A proline wedged between a cysteine and a leucine marks one end of this site on a bacterial cysteine-rich domain-containing protein. The binder is a helical miniprotein of 63 residues. Every structure here is computed, and every statement about binding is drawn from those models, with nothing measured.

Target: MAIINFSKWAKVTAPLKGLKVAPYYGCQLVRPDGFDDPESPHSLDELVASLGADVVSWPLKARCCGSSLVMSEPELALELINKLLRNAQENGAQCLVTPCPLCQINLDAYQSQVNSRFKTRYNLPVLFLTQLMGIALGIAPDALGLQRNIVSPMRVLAPYL

Starting binder: YEEEEVEKYFKYFEENGSKNEYDEYHFEIDKKLFEKAKNSDNRELFRLVVRIIYFELRIIKLI

The predicted pose of the binder on its target:
């Protein structure tokens, strides 16, 4: 499997200008079969920047989301999710984006449980990378399934739709 | 290579439907993005979109 370098592409003219996006690699993107260098992951950052978004720099972007722990260690999984959401929000994220489908659902679906358990008020949309790219390319929101995200992204994304 | 696998997945899904709850949600998104990129005059964009969809399919063990 070839390693993809997210070089600049397309005549995209900053369609997401001003949107503060935290790229979330999780552990899958940086594994040996992933898109990126495990020691210094940056390819997702470059892609998000190429869409015109403001890339959030955050330390936990390559940490696991705990999706494998939800069944056996549910409290630990919620703690991991809480740390990820807090770190992204503290660094200014309006939303997260990830190419990992398991990470997306884990961070999206468990926000209400994290809020209840840790007495927080996260409302941080978690987008599939394909959703973010679709917005930048002018695909209609309902064709991108934005209404199916558990934490609604519509308020954050409204200026770009 | 990756494009062929993605197209094979799309054809399989159209013929057989979803094998799990995840596929239907993603199929709609992936299909729309794939077609938009394929019909563009931007070959690098299309290649990138194919790579992303291929990565997703590997994560959920559909390929």
């Amino acid at each position: 499997m070839a390693i993809i370098n997210f070089s600049k592409w397309a005549k995209v003219t900053a369609p997401l200008k001003g949107l503060k996006v935290a790229p979330y690699y999780g552990c899958q993107l940086v594994r040996p079969d992933g898109f990126d260098d495990p020691e210094s992951p940056h390819s997702l950052d470059e892609l998000v920047a190429s869409l015109g978004a403001d890339v959030v720099s955050w330390p936990l972007k390559a940490r696991c989301c705990g999706s494998s722990l939800v069944m056996s260690e549910p409290e630990l999984a919620l703690e991991l999710i809480n740390k990820l959401l807090r770190n992204a929000q503290e660094n200014g994220a309006q939303c997260l984006v990830t190419p990992c489908p398991l990470c997306q659902i884990n961070l999206d679906a468990y926000q209400s449980q994290v809020n209840s358990r840790f007495k927080t008020r996260y409302n941080l949309p978690v987008l599939f990378l394909t959703q973010l790219m679709g917005i930048a390319l002018g695909i209609a929101p309902d064709a991108l399934g934005l209404q199916r995200n558990i934490v609604s992204p519509m308020r954050v994304l409204a200026p770009y739709l | 290579y990756e494009e062929e696998e993605v197209e094979k997945y799309f054809k399989y899904f159209e013929e057989n439907g979803s094998k799990n709850e995840y596929d239907e949600y993603h199929f709609e998104i992936d299909k729309k993005l794939f077609e938009k990129a394929k019909n563009s005059d931007n070959r690098e964009l299309f290649r990138l979109v194919v790579r992303i969809i291929y990565f997703e399919l590997r994560i959920i063990k559909l390929i």

The binder's second helix runs along target Phe128, Thr130 and Leu137, while its third covers target Met133, Leu29 and the proline, Pro101. All substitutions are in the binder, and each mutant is compared with the incumbent, the best design so far.

With Tyr22Ser + Lys36Arg + Arg58Gly, predicted affinity is far lower, and the model finds no reliable binding arrangement. Tyr22 originally rests on target Phe128, Lys36 hydrogen-bonds to the backbone of target Leu137, and Arg58 forms a salt bridge with target Asp33. Serine gives up the ring and glycine the charge, but their effects cannot be separated.

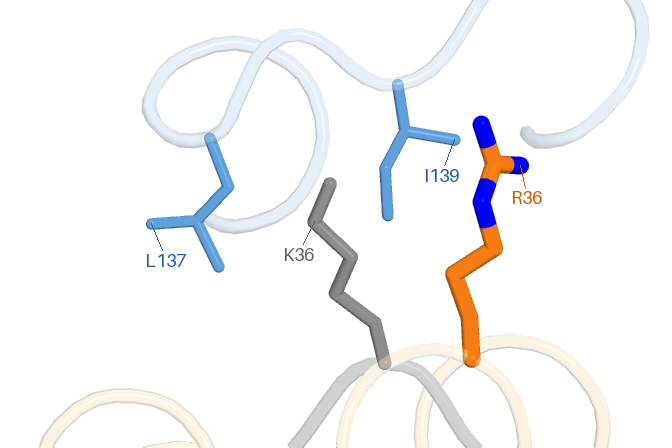
Lys36Arg beside target Leu137 and Ile139, with the old side chain gray, the new one orange and target residues blue. Throughout, dashed lines are the polar contacts of just the one model drawn; the text counts only contacts that most of the models share.

Lys32Gln + Ile52Glu is expected to reduce affinity sharply, again without a dependable placement. Lys32 normally touches target Ala143, and Ile52 sits against target Leu129 and Met133. Burying a carboxylate among those nonpolar side chains is the likelier problem.

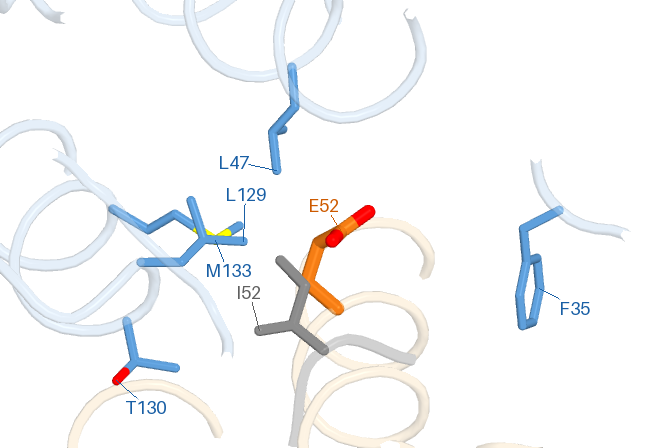
Ile52Glu near target Leu129, Thr130 and Met133.

The predicted effect of Leu48Ile + Glu56Tyr is strongly negative, and the binder's position becomes uncertain. Leu48 had nestled among target Ile4, Phe6, Leu47 and Met133, with Glu56 against target Pro101. Either the reshaped aliphatic side chain or the bulky new ring may fit poorly.

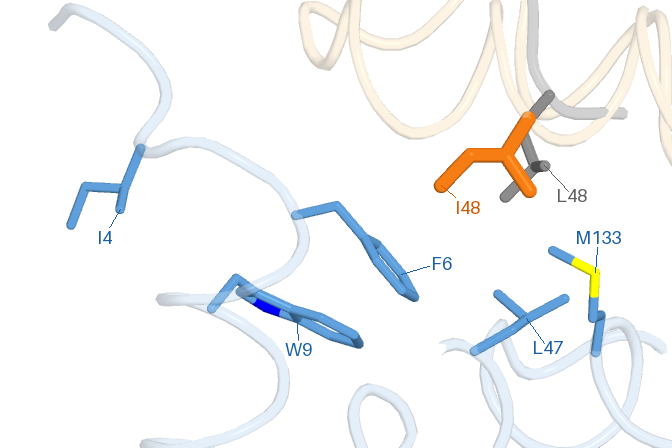
Leu48Ile among target Ile4, Phe6, Leu47 and Met133.

Lys8Asp + Glu56Gln + Ile59Thr is predicted to bind more tightly and becomes the incumbent. Binder position 8 stays clear of the target. Gln56 keeps its contact with target Pro101, while Thr59 holds target Pro101 and Leu102 but leaves Gln28. Removing a charge beside the nonpolar proline may help, though the contacts, with several losses along the second helix, do not explain the gain.

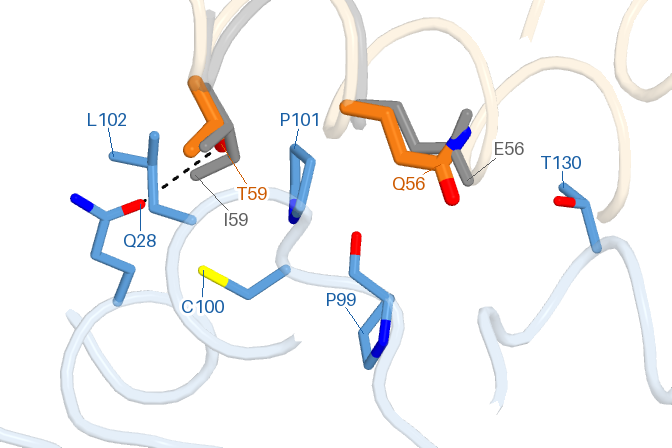
Ile59Thr and Glu56Gln around target Gln28, Pro101 and Leu102.

Tyr22Trp + Arg51Trp leaves predicted affinity about the same, so the incumbent stays. Trp22 touches target Pro101 as the tyrosine does, and Trp51 adds target Leu29 to the arginine's contact with Phe35. Binder Phe55 meanwhile loses that same Phe35, so the extra bulk may merely redistribute packing.

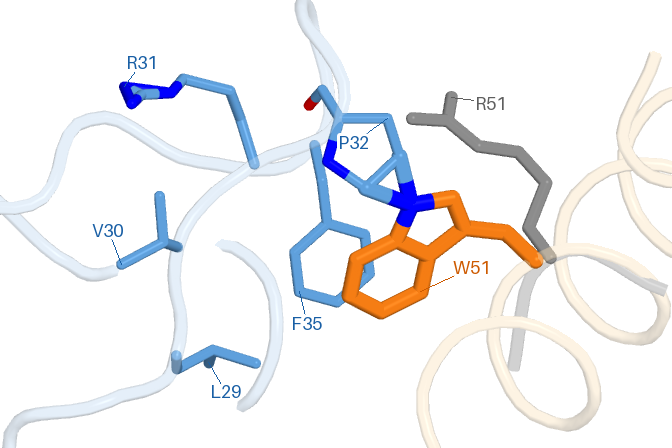
Arg51Trp beside target Leu29 and Phe35.

The modelled interaction gets stronger with Leu48Thr + Ile60Val, and both are carried forward. Where the incumbent's Leu48 touches target Leu47, Thr48 also reaches target Met1 and Ile4. Val60 stays on target Pro101, and binder Tyr25 gains a hydrogen bond to the backbone of target Gly145. Smaller side chains may let the helix settle better. Threonine branches as isoleucine does, so branching alone seems unlikely to explain the earlier Leu48Ile result.

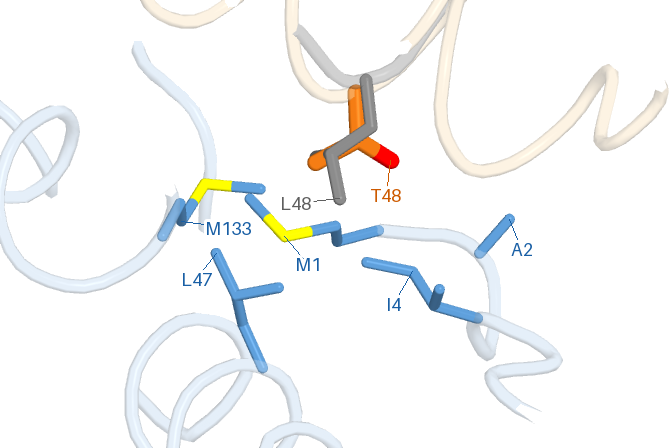
Leu48Thr near target Met1, Ile4 and Leu47.

For Phe55Met + Ile63Gln, predicted affinity is much lower. Phe55 had packed against target Gln28, Leu29, Phe35, Pro99 and Cys100. As the binder shifts, Met55 trades Gln28 and Cys100 for target Leu44 and Leu47, and the terminal Gln63 finds target Leu102. Binder Tyr25 also leaves target Phe128, suggesting that the rigid ring at 55 helps position the whole binder.

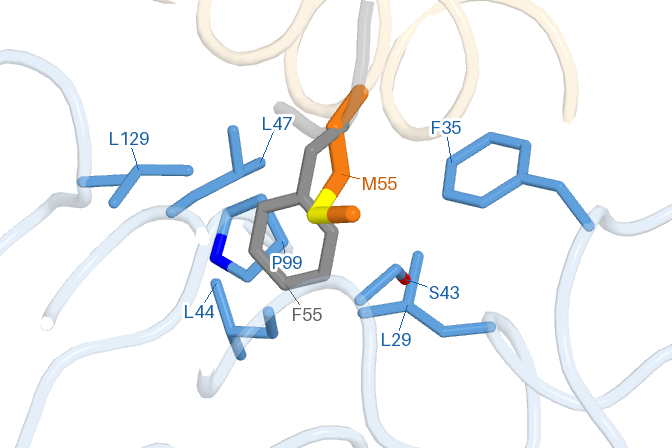
Phe55Met near target Leu29, Phe35 and Pro99, with the old binder laid onto the new pose.

Glu28Met + Ile29Val + Asp30Asn is predicted to bind more weakly. Binder residue 28 moves from target Ala143 to Gly145. Val29 gives up isoleucine's packing on target Thr130 and Leu144 for Phe128 and Gln131, and both its backbone and Asn30 hydrogen-bond to Thr130. These bonds may not repay the lost packing.

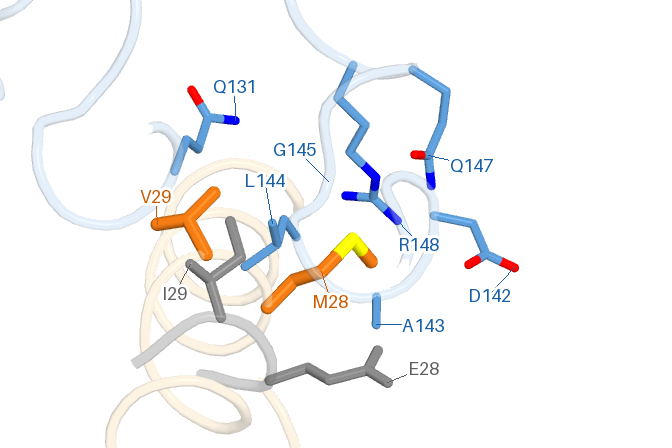
Ile29Val and Glu28Met near target Gln131, Ala143, Leu144 and Gly145.

Tyr22Gln + Arg51Leu makes the modelled interaction much weaker. Gln22 abandons target Pro101 and only grazes Ile105. Leu51 turns from the fringe of target Gly34 and Phe35 toward Ile4, while binder Phe55 loses target Phe35 and Cys100. Taken with the serine and tryptophan mutants, this suggests that position 22 prefers an aromatic ring.

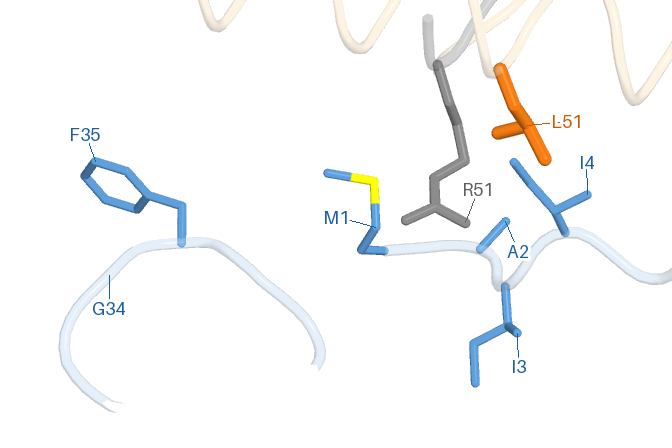
Arg51Leu near target Ile4, Gly34 and Phe35.

Tyr25Trp + Asn42Asp is expected to enhance affinity and takes over as the incumbent. Trp25 keeps tyrosine's packing on target Phe128 and Arg148 and its hydrogen bond to the Gly145 backbone, and it packs on Asn149 instead of hydrogen-bonding to it. Binder Tyr22 regains target Phe128. Asp42 loses a hydrogen bond to the backbone of target Asn5 and makes only glancing contact, so the broad indole is the more plausible contributor.

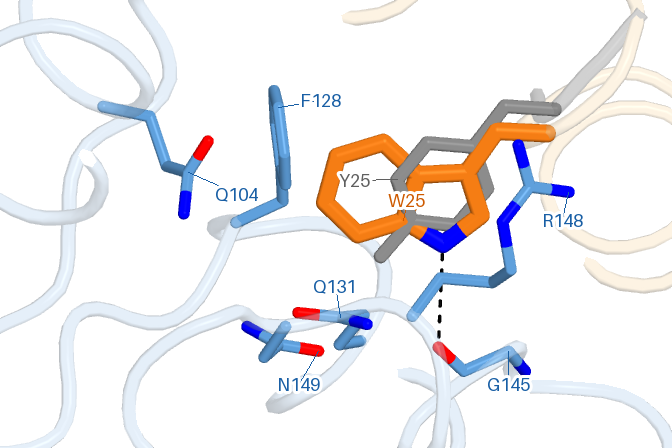
Tyr25Trp among target Phe128, Gly145, Arg148 and Asn149.

Predicted affinity is far lower for Ser40Ile + Phe55Met, which yields no trustworthy docked structure. In the incumbent, Ser40 touches target Lys11 and makes a backbone hydrogen bond with it, while Phe55 lies on target Leu29, Pro99 and Cys100. Flexible methionine again looks a poor stand-in for the ring.

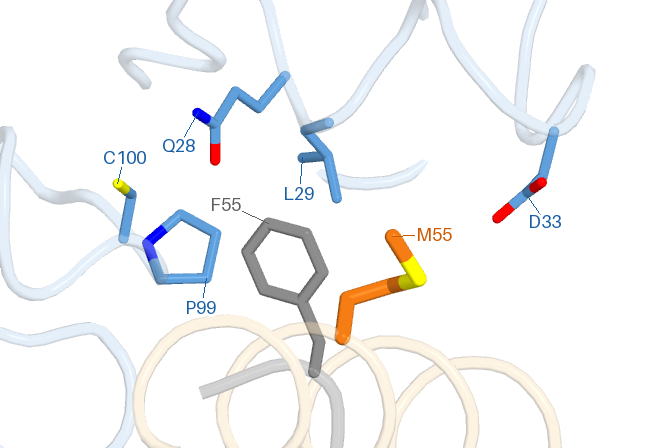
Phe55Met beside target Leu29, Pro99 and Cys100.

Trp25His + Lys32Ala has a large negative predicted effect. His25 retains only target Arg148, losing Phe128, Asn149 and the bond to Gly145. Ala32 still touches target Ile139 but no longer Ala143. Both side chains appear too short to cover their patches.

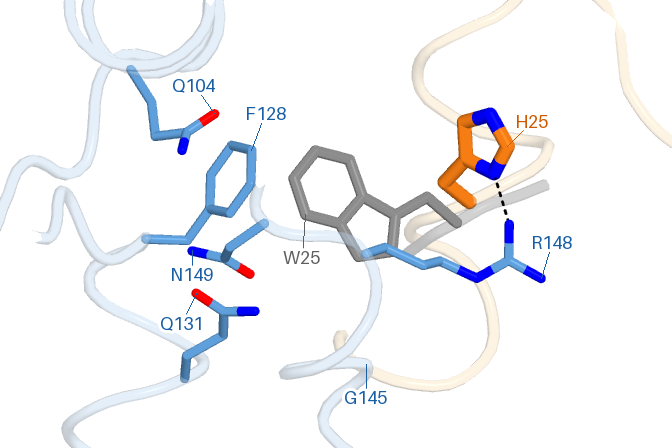
Trp25His near target Phe128, Arg148 and Asn149.

Trp25His + Lys32Ala + Ser40Ile is also predicted to bind more weakly than the incumbent, though by less. His25 again holds only target Arg148, Ala32 skims target Ile139 and Ala143, and Ile40 leaves target Lys11 to brush Leu137. The contacts do not explain the milder loss. Still, adding Ser40Ile does no further harm here, which points toward methionine as the trouble in Ser40Ile + Phe55Met.

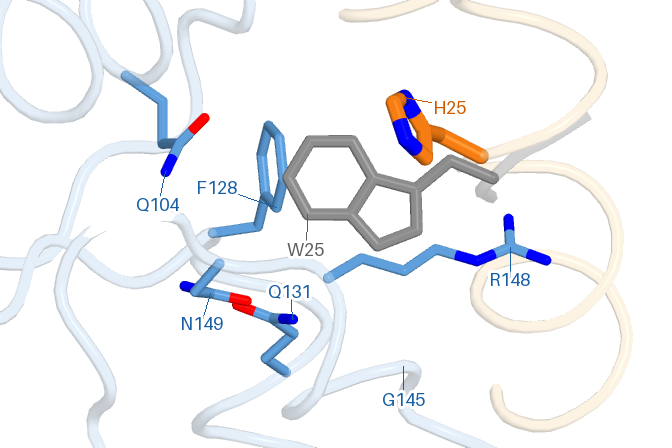
Trp25His beside target Phe128, Gly145 and Arg148.

With Lys32Ala + Phe55Tyr + Arg58Leu, the modelled interaction gets far weaker. Tyr55 keeps target Leu29 but exchanges Pro99 and Cys100 for Gln28 and Phe35, perhaps because its hydroxyl suits that nonpolar spot poorly. Ala32 again has little hold on the target, and binder Lys36 loses its bond to target Leu137. Binder position 58 makes no lasting contact before or after.

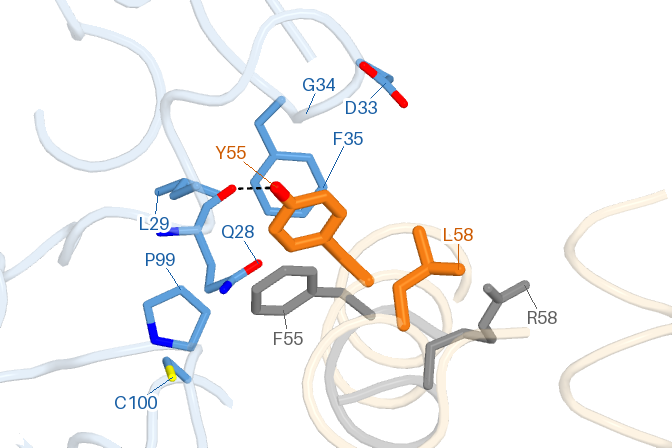
Phe55Tyr and Arg58Leu near target Leu29, Phe35, Pro99 and Cys100.

Trp25His + Val60Ile is expected to reduce affinity. Ile60 adds target Leu102 to its contact with Pro101, but His25 once more keeps only target Arg148, and binder Tyr22 slips off target Phe128. That pattern now recurs with Lys32 intact, supporting the case for a large ring at 25.

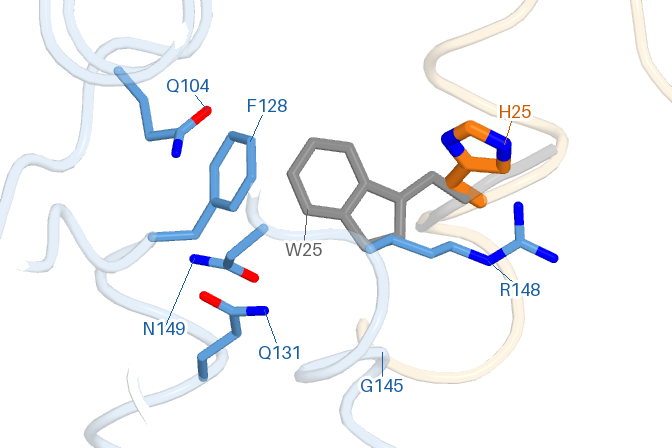
Trp25His against target Phe128, Arg148 and Asn149.

Asp23Gln + Ile52Val is predicted to bind much more weakly. Binder position 23 has no regular contact in either form, and Val52 still touches target Leu129 and Met133, so the local contacts explain little. Valine may underfill the space, since binder Phe55 loses target Cys100 and binder Leu33 loses target Ile139.

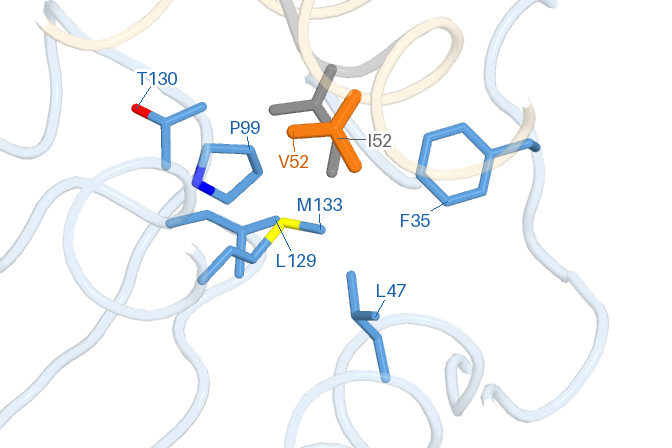
Ile52Val beside target Leu129 and Met133.

The predicted effect of Glu24Gln + Arg47Met is strongly negative. Glu24 only brushes target Arg148, and neither new side chain holds the target. Binder Glu28 leaves target Ala143 for a salt bridge with Arg148, while binder Tyr22 and Lys36 lose their contact with target Pro101 and bond to Leu137, respectively. An indirect effect of the changed charges is possible, but the cause is unclear.

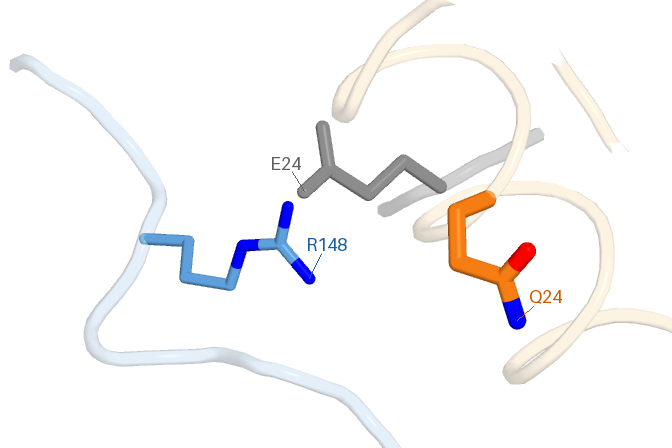
Glu24Gln near target Arg148.

The best design overall carries Lys8Asp + Tyr25Trp + Asn42Asp + Leu48Thr + Glu56Gln + Ile59Thr + Ile60Val. Its interface is modelled with confidence, and its predicted affinity is far higher than the starting binder's.

Final binder: YEEEEVEDYFKYFEENGSKNEYDEWHFEIDKKLFEKAKNSDDRELFRTVVRIIYFQLRTVKLI

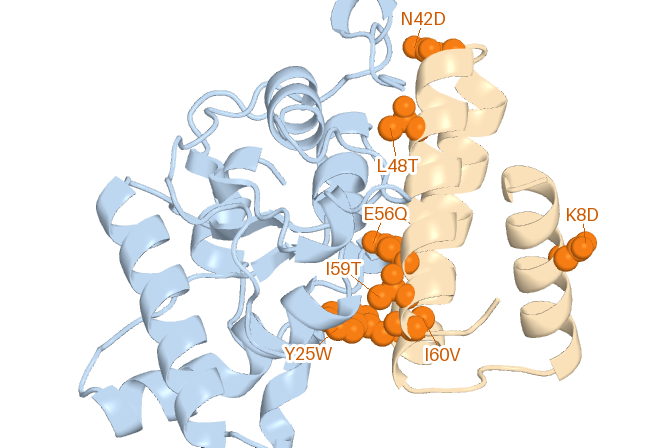
The final complex, with the target pale blue, the binder pale orange and side chains that differ from the start as orange spheres.

On the binder's second helix, the predictions favor aromatic rings around target Phe128: tryptophan at 25, which also reaches target Arg148 and the Gly145 backbone, and tyrosine or tryptophan at 22. They favor keeping Ile29 against target Thr130 and Leu144, and the long lysines at 32 and 36 beside target Ile139.

On the third helix, they favor isoleucine at 52 against target Leu129 and Met133, and phenylalanine at 55 against target Leu29, Pro99 and Cys100. Modest, uncharged side chains do well around this core: Thr48 near target Ile4, and Gln56, Thr59 and Val60 on target Pro101.

The models argue against removing the ring at 22, shrinking 25 or 32, shortening or charging 52, and putting methionine or tyrosine at 55. Since the substitutions came in groups, these preferences are firmest where the pattern repeats, at binder positions 25 and 55.